Mutating a minibinder against an H repeat-associated protein

The target was an H repeat-associated protein N-terminal domain-containing protein from Pseudoalteromonas, possibly just one domain of it. Its site consisted of largely hydrophobic helical surfaces bordered by loops and charged residues.

Target sequence: MSFIDHVSIIEDPRKGINVKYDFIDILFLAFSAVISGAEGGQDIEYFGHDKLDWLRLHRHFKQGIPVDDTIAPIIRAISPDQFNQALINWVSEVRLR

Starting minibinder, 89 residues: DEEEEEEERKKALAKELQKIAEKLMRNLRRRRRRRKDDDDDSEEAKKLFRRMEKAFKRIKKAIKENDLELALHEYVNFLTSLFFAVFLQ

All structures and binding effects were computed, not measured. Each trial mutated the best design so far, called the template, and was compared with it.

Trial 1 made V76K+F87L in the binder's third helix. Val76 lay against target Leu87, Ile88 and Val91, while Phe87 touched target Ile44, Ile71, Ala72 and Ile75 and made a backbone hydrogen bond to Arg76. The pair was predicted to be harmful, and no reliable complex emerged. A charged lysine among hydrophobic side chains was a plausible cause, though neither mutation was tested alone.

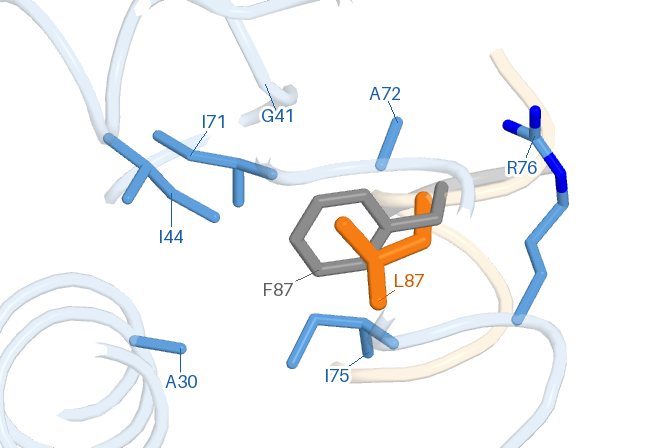
F87L near target Ile44, Ile71, Ala72 and Ile75, with the old side chain gray, the new one orange and target residues blue. These views use one predicted model apiece and draw its polar contacts as dashes; a bond that most other predictions lack is treated as absent in the text.

Trial 2 introduced F84V in the same helix, where the ring met target Ile75, Ile78, Pro80 and Phe83. This mutation was predicted to be harmful. The binder could no longer be placed with confidence, perhaps because the short, branched valine could not span that patch.

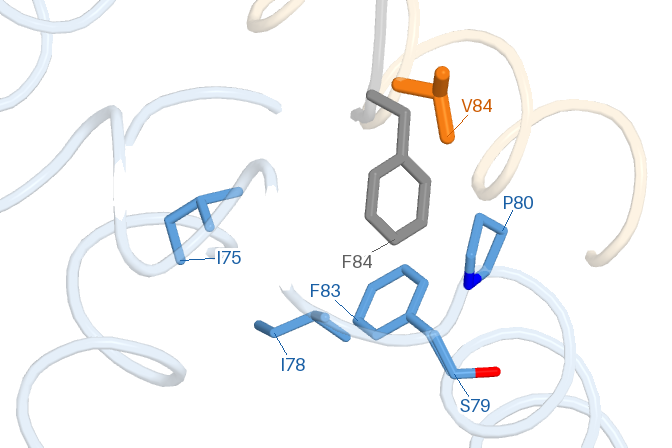
F84V beside target Ile75, Ile78, Pro80 and Phe83.

In trial 3, F83L+Q89N changed binder Phe83, nestled among target Ala30, Phe31, Val34, Ile75 and Phe83, and the terminal Gln89, which grazed target Glu39. The prediction was that they were harmful. The binding geometry became uncertain, and the lost aromatic ring seemed a likelier cause than the shortened terminal side chain.

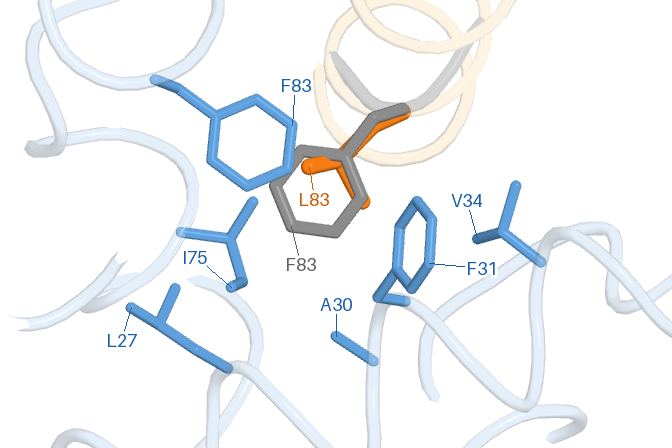
F83L among target Ala30, Phe31, Val34, Ile75 and Phe83.

Trial 4 combined R9N+V76I+F83L. Arg9, in the binder's first helix, rested on target Leu96, while Val76 and Phe83 occupied the hydrophobic patches already described. The combination was predicted to be harmful and gave no dependable model. Sharing F83L with the previous trial made that mutation a suspect without isolating it.

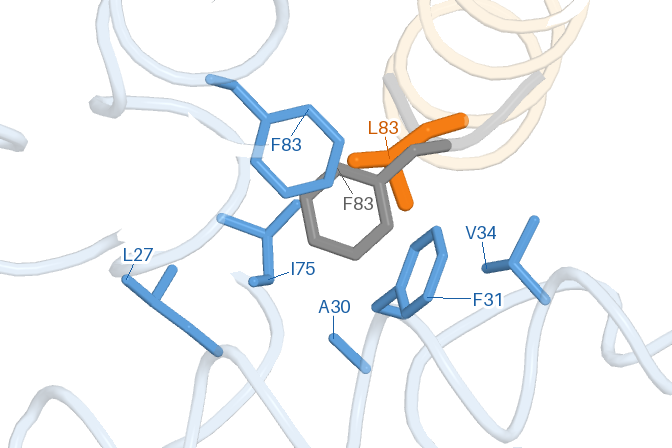
F83L with target Leu27, Ala30, Phe31, Val34, Ile75 and Phe83.

Trial 5 tested R9M+L24F+H73F+L79H. In the first helix, Arg9 touched target Leu96 and Leu24 brushed target Val34, Ile35 and Gly37; in the third, His73 met target Ile88 and Leu79 met target Phe31. Together the mutations were predicted to be harmful. No new contacts could be trusted, but polar histidine may have been a poor partner for the target's Phe31.

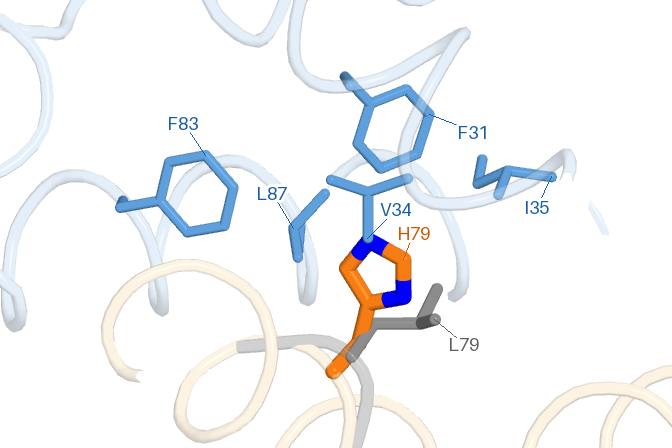
L79H near target Phe31, Val34, Ile35, Phe83 and Leu87.

Trial 6 altered the binder's C-terminal end with L82N+F84L+F87N+Q89D. Leu82 touched target Val34, both phenylalanines reached target Ile75 and its neighbours, and Gln89 skimmed target Glu39. The set was predicted to be harmful, leaving no convincing arrangement of the chains. Asparagines on a hydrophobic surface could lose water without gaining hydrogen bonds, and the aspartate might have repelled Glu39.

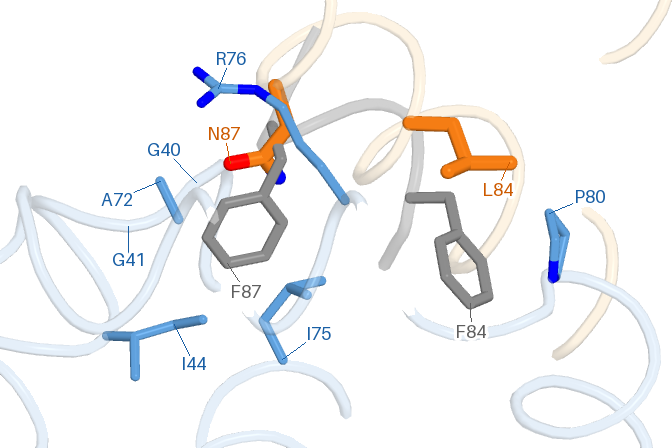
F87N+F84L near target Ile44, Ala72, Ile75, Arg76 and Pro80.

Trial 7 made L24E, replacing the leucine that lightly touched target Val34, Ile35 and Gly37. It was predicted to be harmless, with no clear gain, so the template stayed. Glu24 only grazed target Gly37, suggesting a position peripheral enough to tolerate charge.

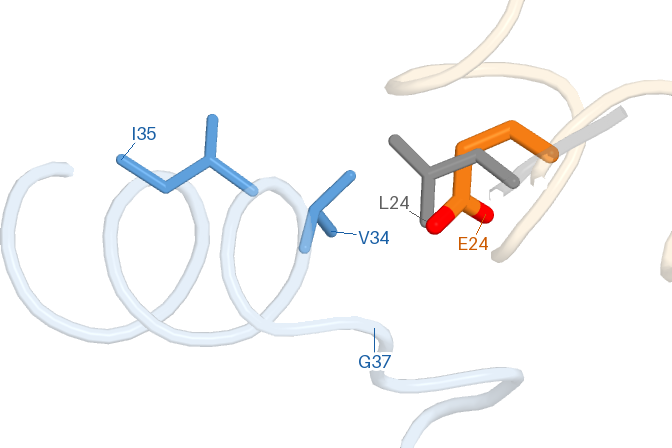
L24E beside target Val34, Ile35 and Gly37.

Trial 8 paired T80Y+F87L. Thr80, in the third helix, sat against target Phe83 and Asn84 and hydrogen-bonded to the latter, while Phe87 reached toward target Ile44 and Ile75. A harmful effect was predicted, with the binder's placement unresolved. Tyrosine may have been too large for threonine's place, although F87L could also have contributed.

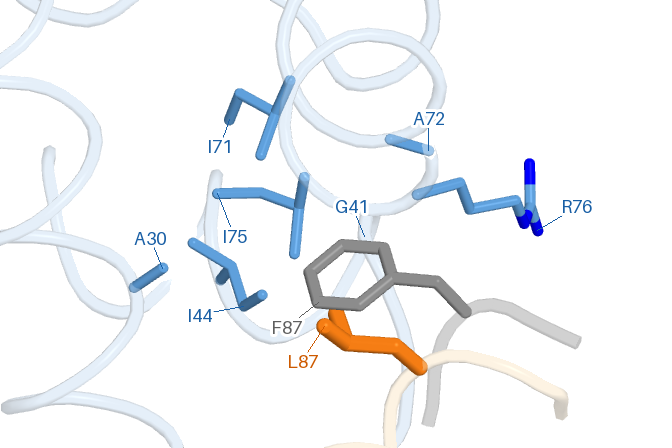
F87L among target Ile44, Ile71, Ala72, Ile75 and Arg76.

In trial 9, R31M replaced a first-helix arginine that hydrogen-bonded to the backbone of target Glu39. The swap was predicted to be harmless but no better, and was not kept. Met31 leaned on Glu39, and binder Leu72 gained contact with target Arg95. The hydrogen bond appeared dispensable, or was offset by this packing.

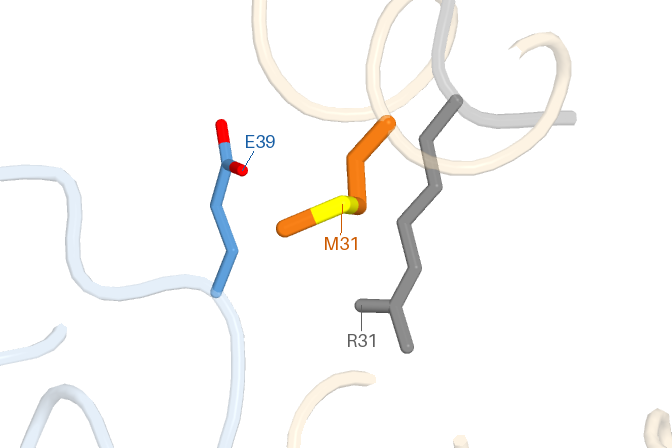
R31M beside target Glu39.

Trial 10 made K10A+V76A. Lys10, in the first helix, lay near the likewise positive target Arg95, and Val76 touched target Leu87, Ile88 and Val91. The pair was predicted to be helpful and entered the template. Ala10 had no consistent contact, Ala76 retained Leu87 and Ile88, and binder Leu72 reached Arg95. Relief of charge repulsion, a better fit for small, helix-favoring alanine, or both could explain the gain.

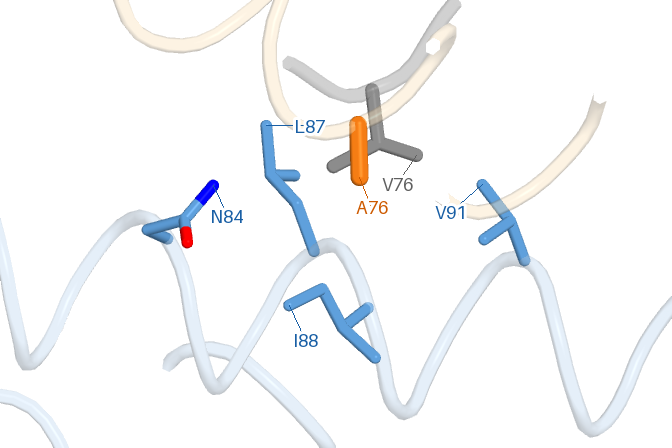
V76A facing target Asn84, Leu87, Ile88 and Val91.

Trial 11 tested L24F+R30N+F84L. Leu24 still skimmed the target around Ile35, first-helix Arg30 had no lasting partner, and Phe84 met target Ile78, Pro80 and Phe83. These mutations were predicted to be harmful, and the complex became uncertain. As with valine in trial 2, leucine may have covered too little of the surface beneath the Phe84 ring, though it did not come alone.

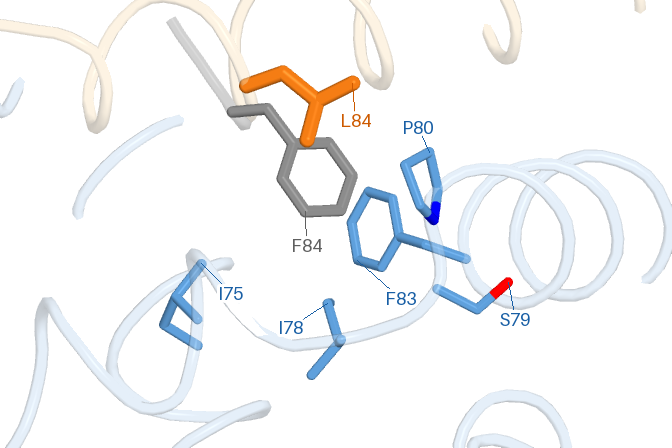
F84L beside target Ile75, Ile78, Pro80 and Phe83.

Trial 12 introduced L24I+H73Y+L79I, where Leu24 brushed the site's edge, His73 touched target Ile88 and Leu79 touched target Phe31. The trio was predicted to be harmful. Ile24 had no stable contact, Tyr73 kept Ile88, and Ile79 switched to target Leu87. Binder Phe87 gained packing against target Arg76, but binder Phe83 and Val86 lost target Phe31 and Val34, respectively. Even modest substitutions seemed able to loosen neighbouring hydrophobic contacts.

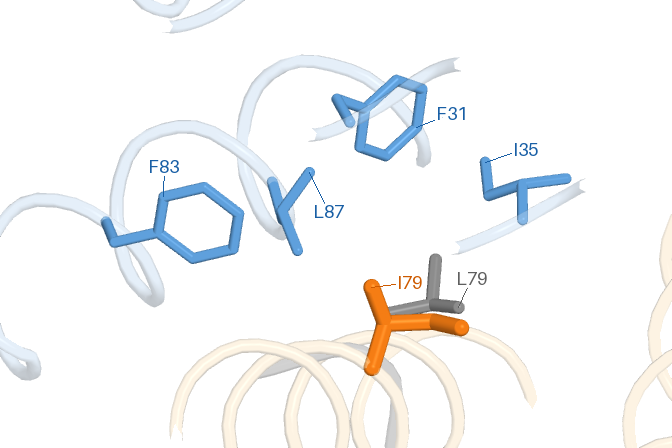
L79I near target Phe31, Ile35, Phe83 and Leu87.

Trial 13 made F87A alone, at the residue that contacted target Ile44, Ile71, Ala72 and Ile75 and formed a backbone hydrogen bond with Arg76. It was predicted to be helpful and was carried forward. Ala87 touched only Ile75, and binder Val86 lost target Gly40, so the contacts did not explain the gain. Perhaps the helix settled more easily without the ring. The earlier leucine and asparagine here had come with other mutations and offered no clean comparison.

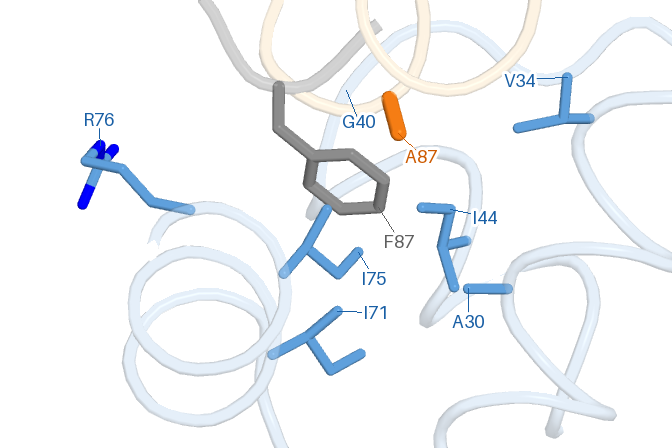
F87A with target Ile44, Ile71, Ile75 and Arg76.

Trial 14 combined N27K+R31S+E69D. Asn27 in the first helix and Glu69 in the third had no persistent target contacts, while Arg31 by then formed a salt bridge with target Glu39. Predicted to be helpful, all three joined the template. Lys27 touched target Gly37 and Glu39 and hydrogen-bonded to the Gly37 backbone, Ser31 rested on Glu39, and Asp69 lay against target Arg95 in a salt bridge. Binder Val86 regained target Gly40, while binder Leu13 lost target Val94. Complementary charges at the rim may have outweighed the lost bridge.

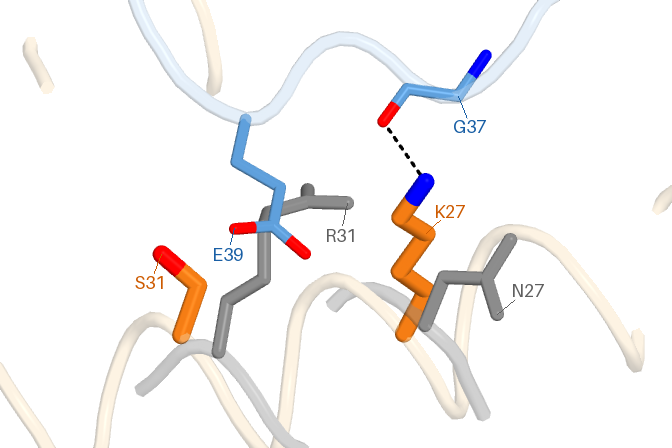
R31S+N27K near target Gly37 and Glu39, with the old binder superimposed on the new pose.

Trial 15 made S31A+M52T+L68Y+L88S. Ser31 touched target Glu39, and second-helix Met52 had no regular target partner. In the third helix, Leu68 grazed target Arg95 and Leu88 lay against target Arg76. The set was predicted to be helpful and was adopted. Ala31 kept Glu39, Thr52 and Tyr68 made no steady contacts, and Ser88 stayed against Arg76 while adding a backbone hydrogen bond to it. Binder Leu13 gained target Val94 and Arg95, and binder Phe84 regained target Ile75. However, binder Lys27 lost its hydrogen bond and its Glu39 contact, and Asp69 its packing with Arg95. The new bond at Ser88 may have helped, but no mutation could be credited alone.

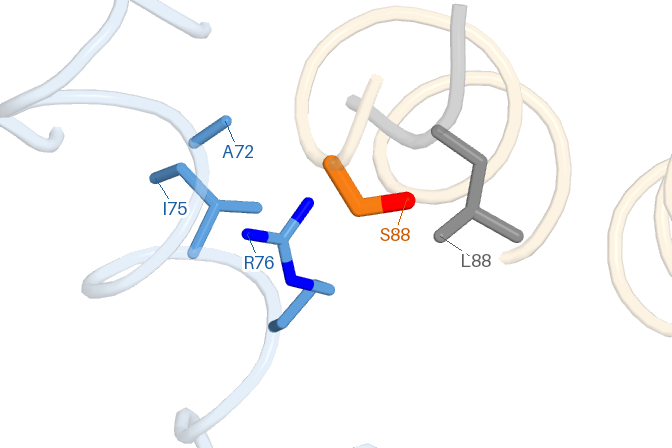
L88S beside target Ala72, Ile75 and Arg76.

In trial 16, Y68F+A85Y changed two third-helix residues without consistent target contacts. The pair was predicted to be harmless, and the template was unchanged. Neither new ring engaged the target, which probably explained the lack of effect. Binder Lys27 regained target Glu39, while Ser88 lost its contacts with target Arg76, suggesting that those were not essential.

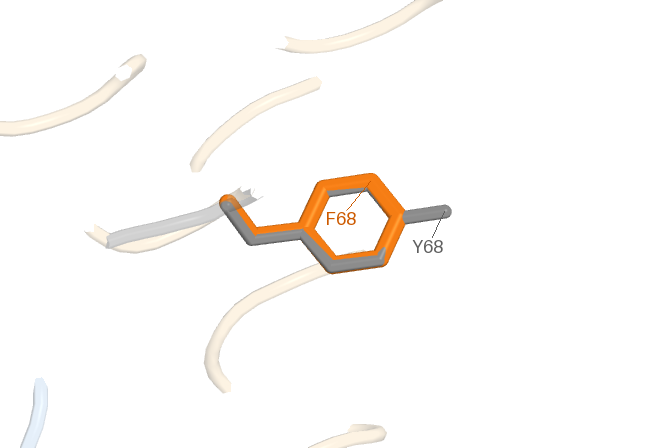
Y68F, with no target residue near enough to be drawn.

Trial 17 made A31S, reversing an earlier mutation at a residue touching target Glu39. The reversal was predicted to be harmless and was not retained. Serine kept the same contact, implying that S31A had contributed little in trial 15.

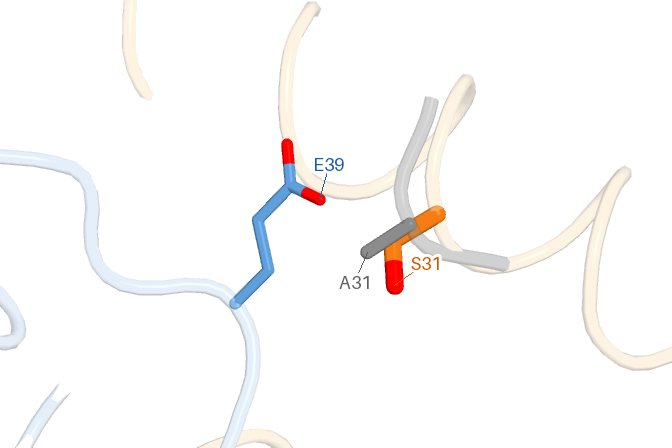
A31S beside target Glu39.

The best design was the template from trial 15, carrying K10A+N27K+R31A+M52T+L68Y+E69D+V76A+F87A+L88S. It was predicted to be far better than the start, with a confidently modelled interface.

Final sequence: DEEEEEEERAKALAKELQKIAEKLMRKLRRARRRRKDDDDDSEEAKKLFRRTEKAFKRIKKAIKENDYDLALHEYANFLTSLFFAVASQ

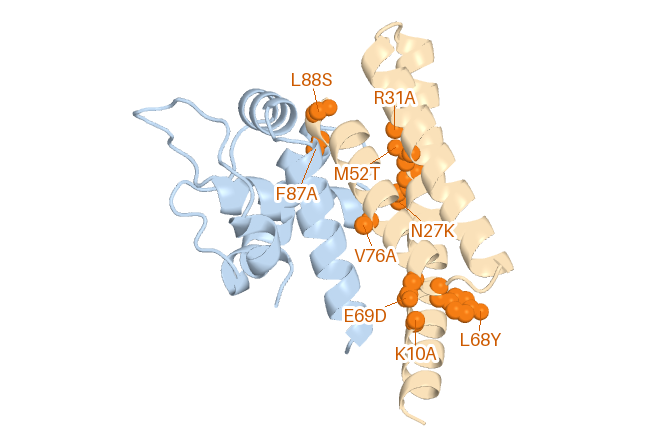
The final complex, with the target pale blue, the binder pale orange and side chains that differ from the start as orange spheres.

The predictions favored a largely hydrophobic third helix as the core of the interface. Binder Phe83 lay against target Ala30, Phe31, Ile75 and Phe83, and binder Phe84 against target Ile75, Ile78, Pro80 and Phe83, with the evidence for a ring clearest at position 84. Binder Leu72, Leu79, Leu82 and Val86 extended the packing, while Asn77 and Thr80 hydrogen-bonded to target Asn84. Small alanine was favored at binder position 87 and, alongside K10A, at 76.

At the rim, the predictions favored complementary charge: binder Asp69 and a neutral residue 10 near target Arg95, and binder Arg30 and Arg34 near target Glu39. Binder position 31 tolerated several side chains, and serine suited 88. The predictions argued against shrinking binder Phe84 and, less certainly because mutations came together, against shrinking Phe83, enlarging Thr80, replacing Leu79, or putting charged or polar side chains at positions 76 and 82.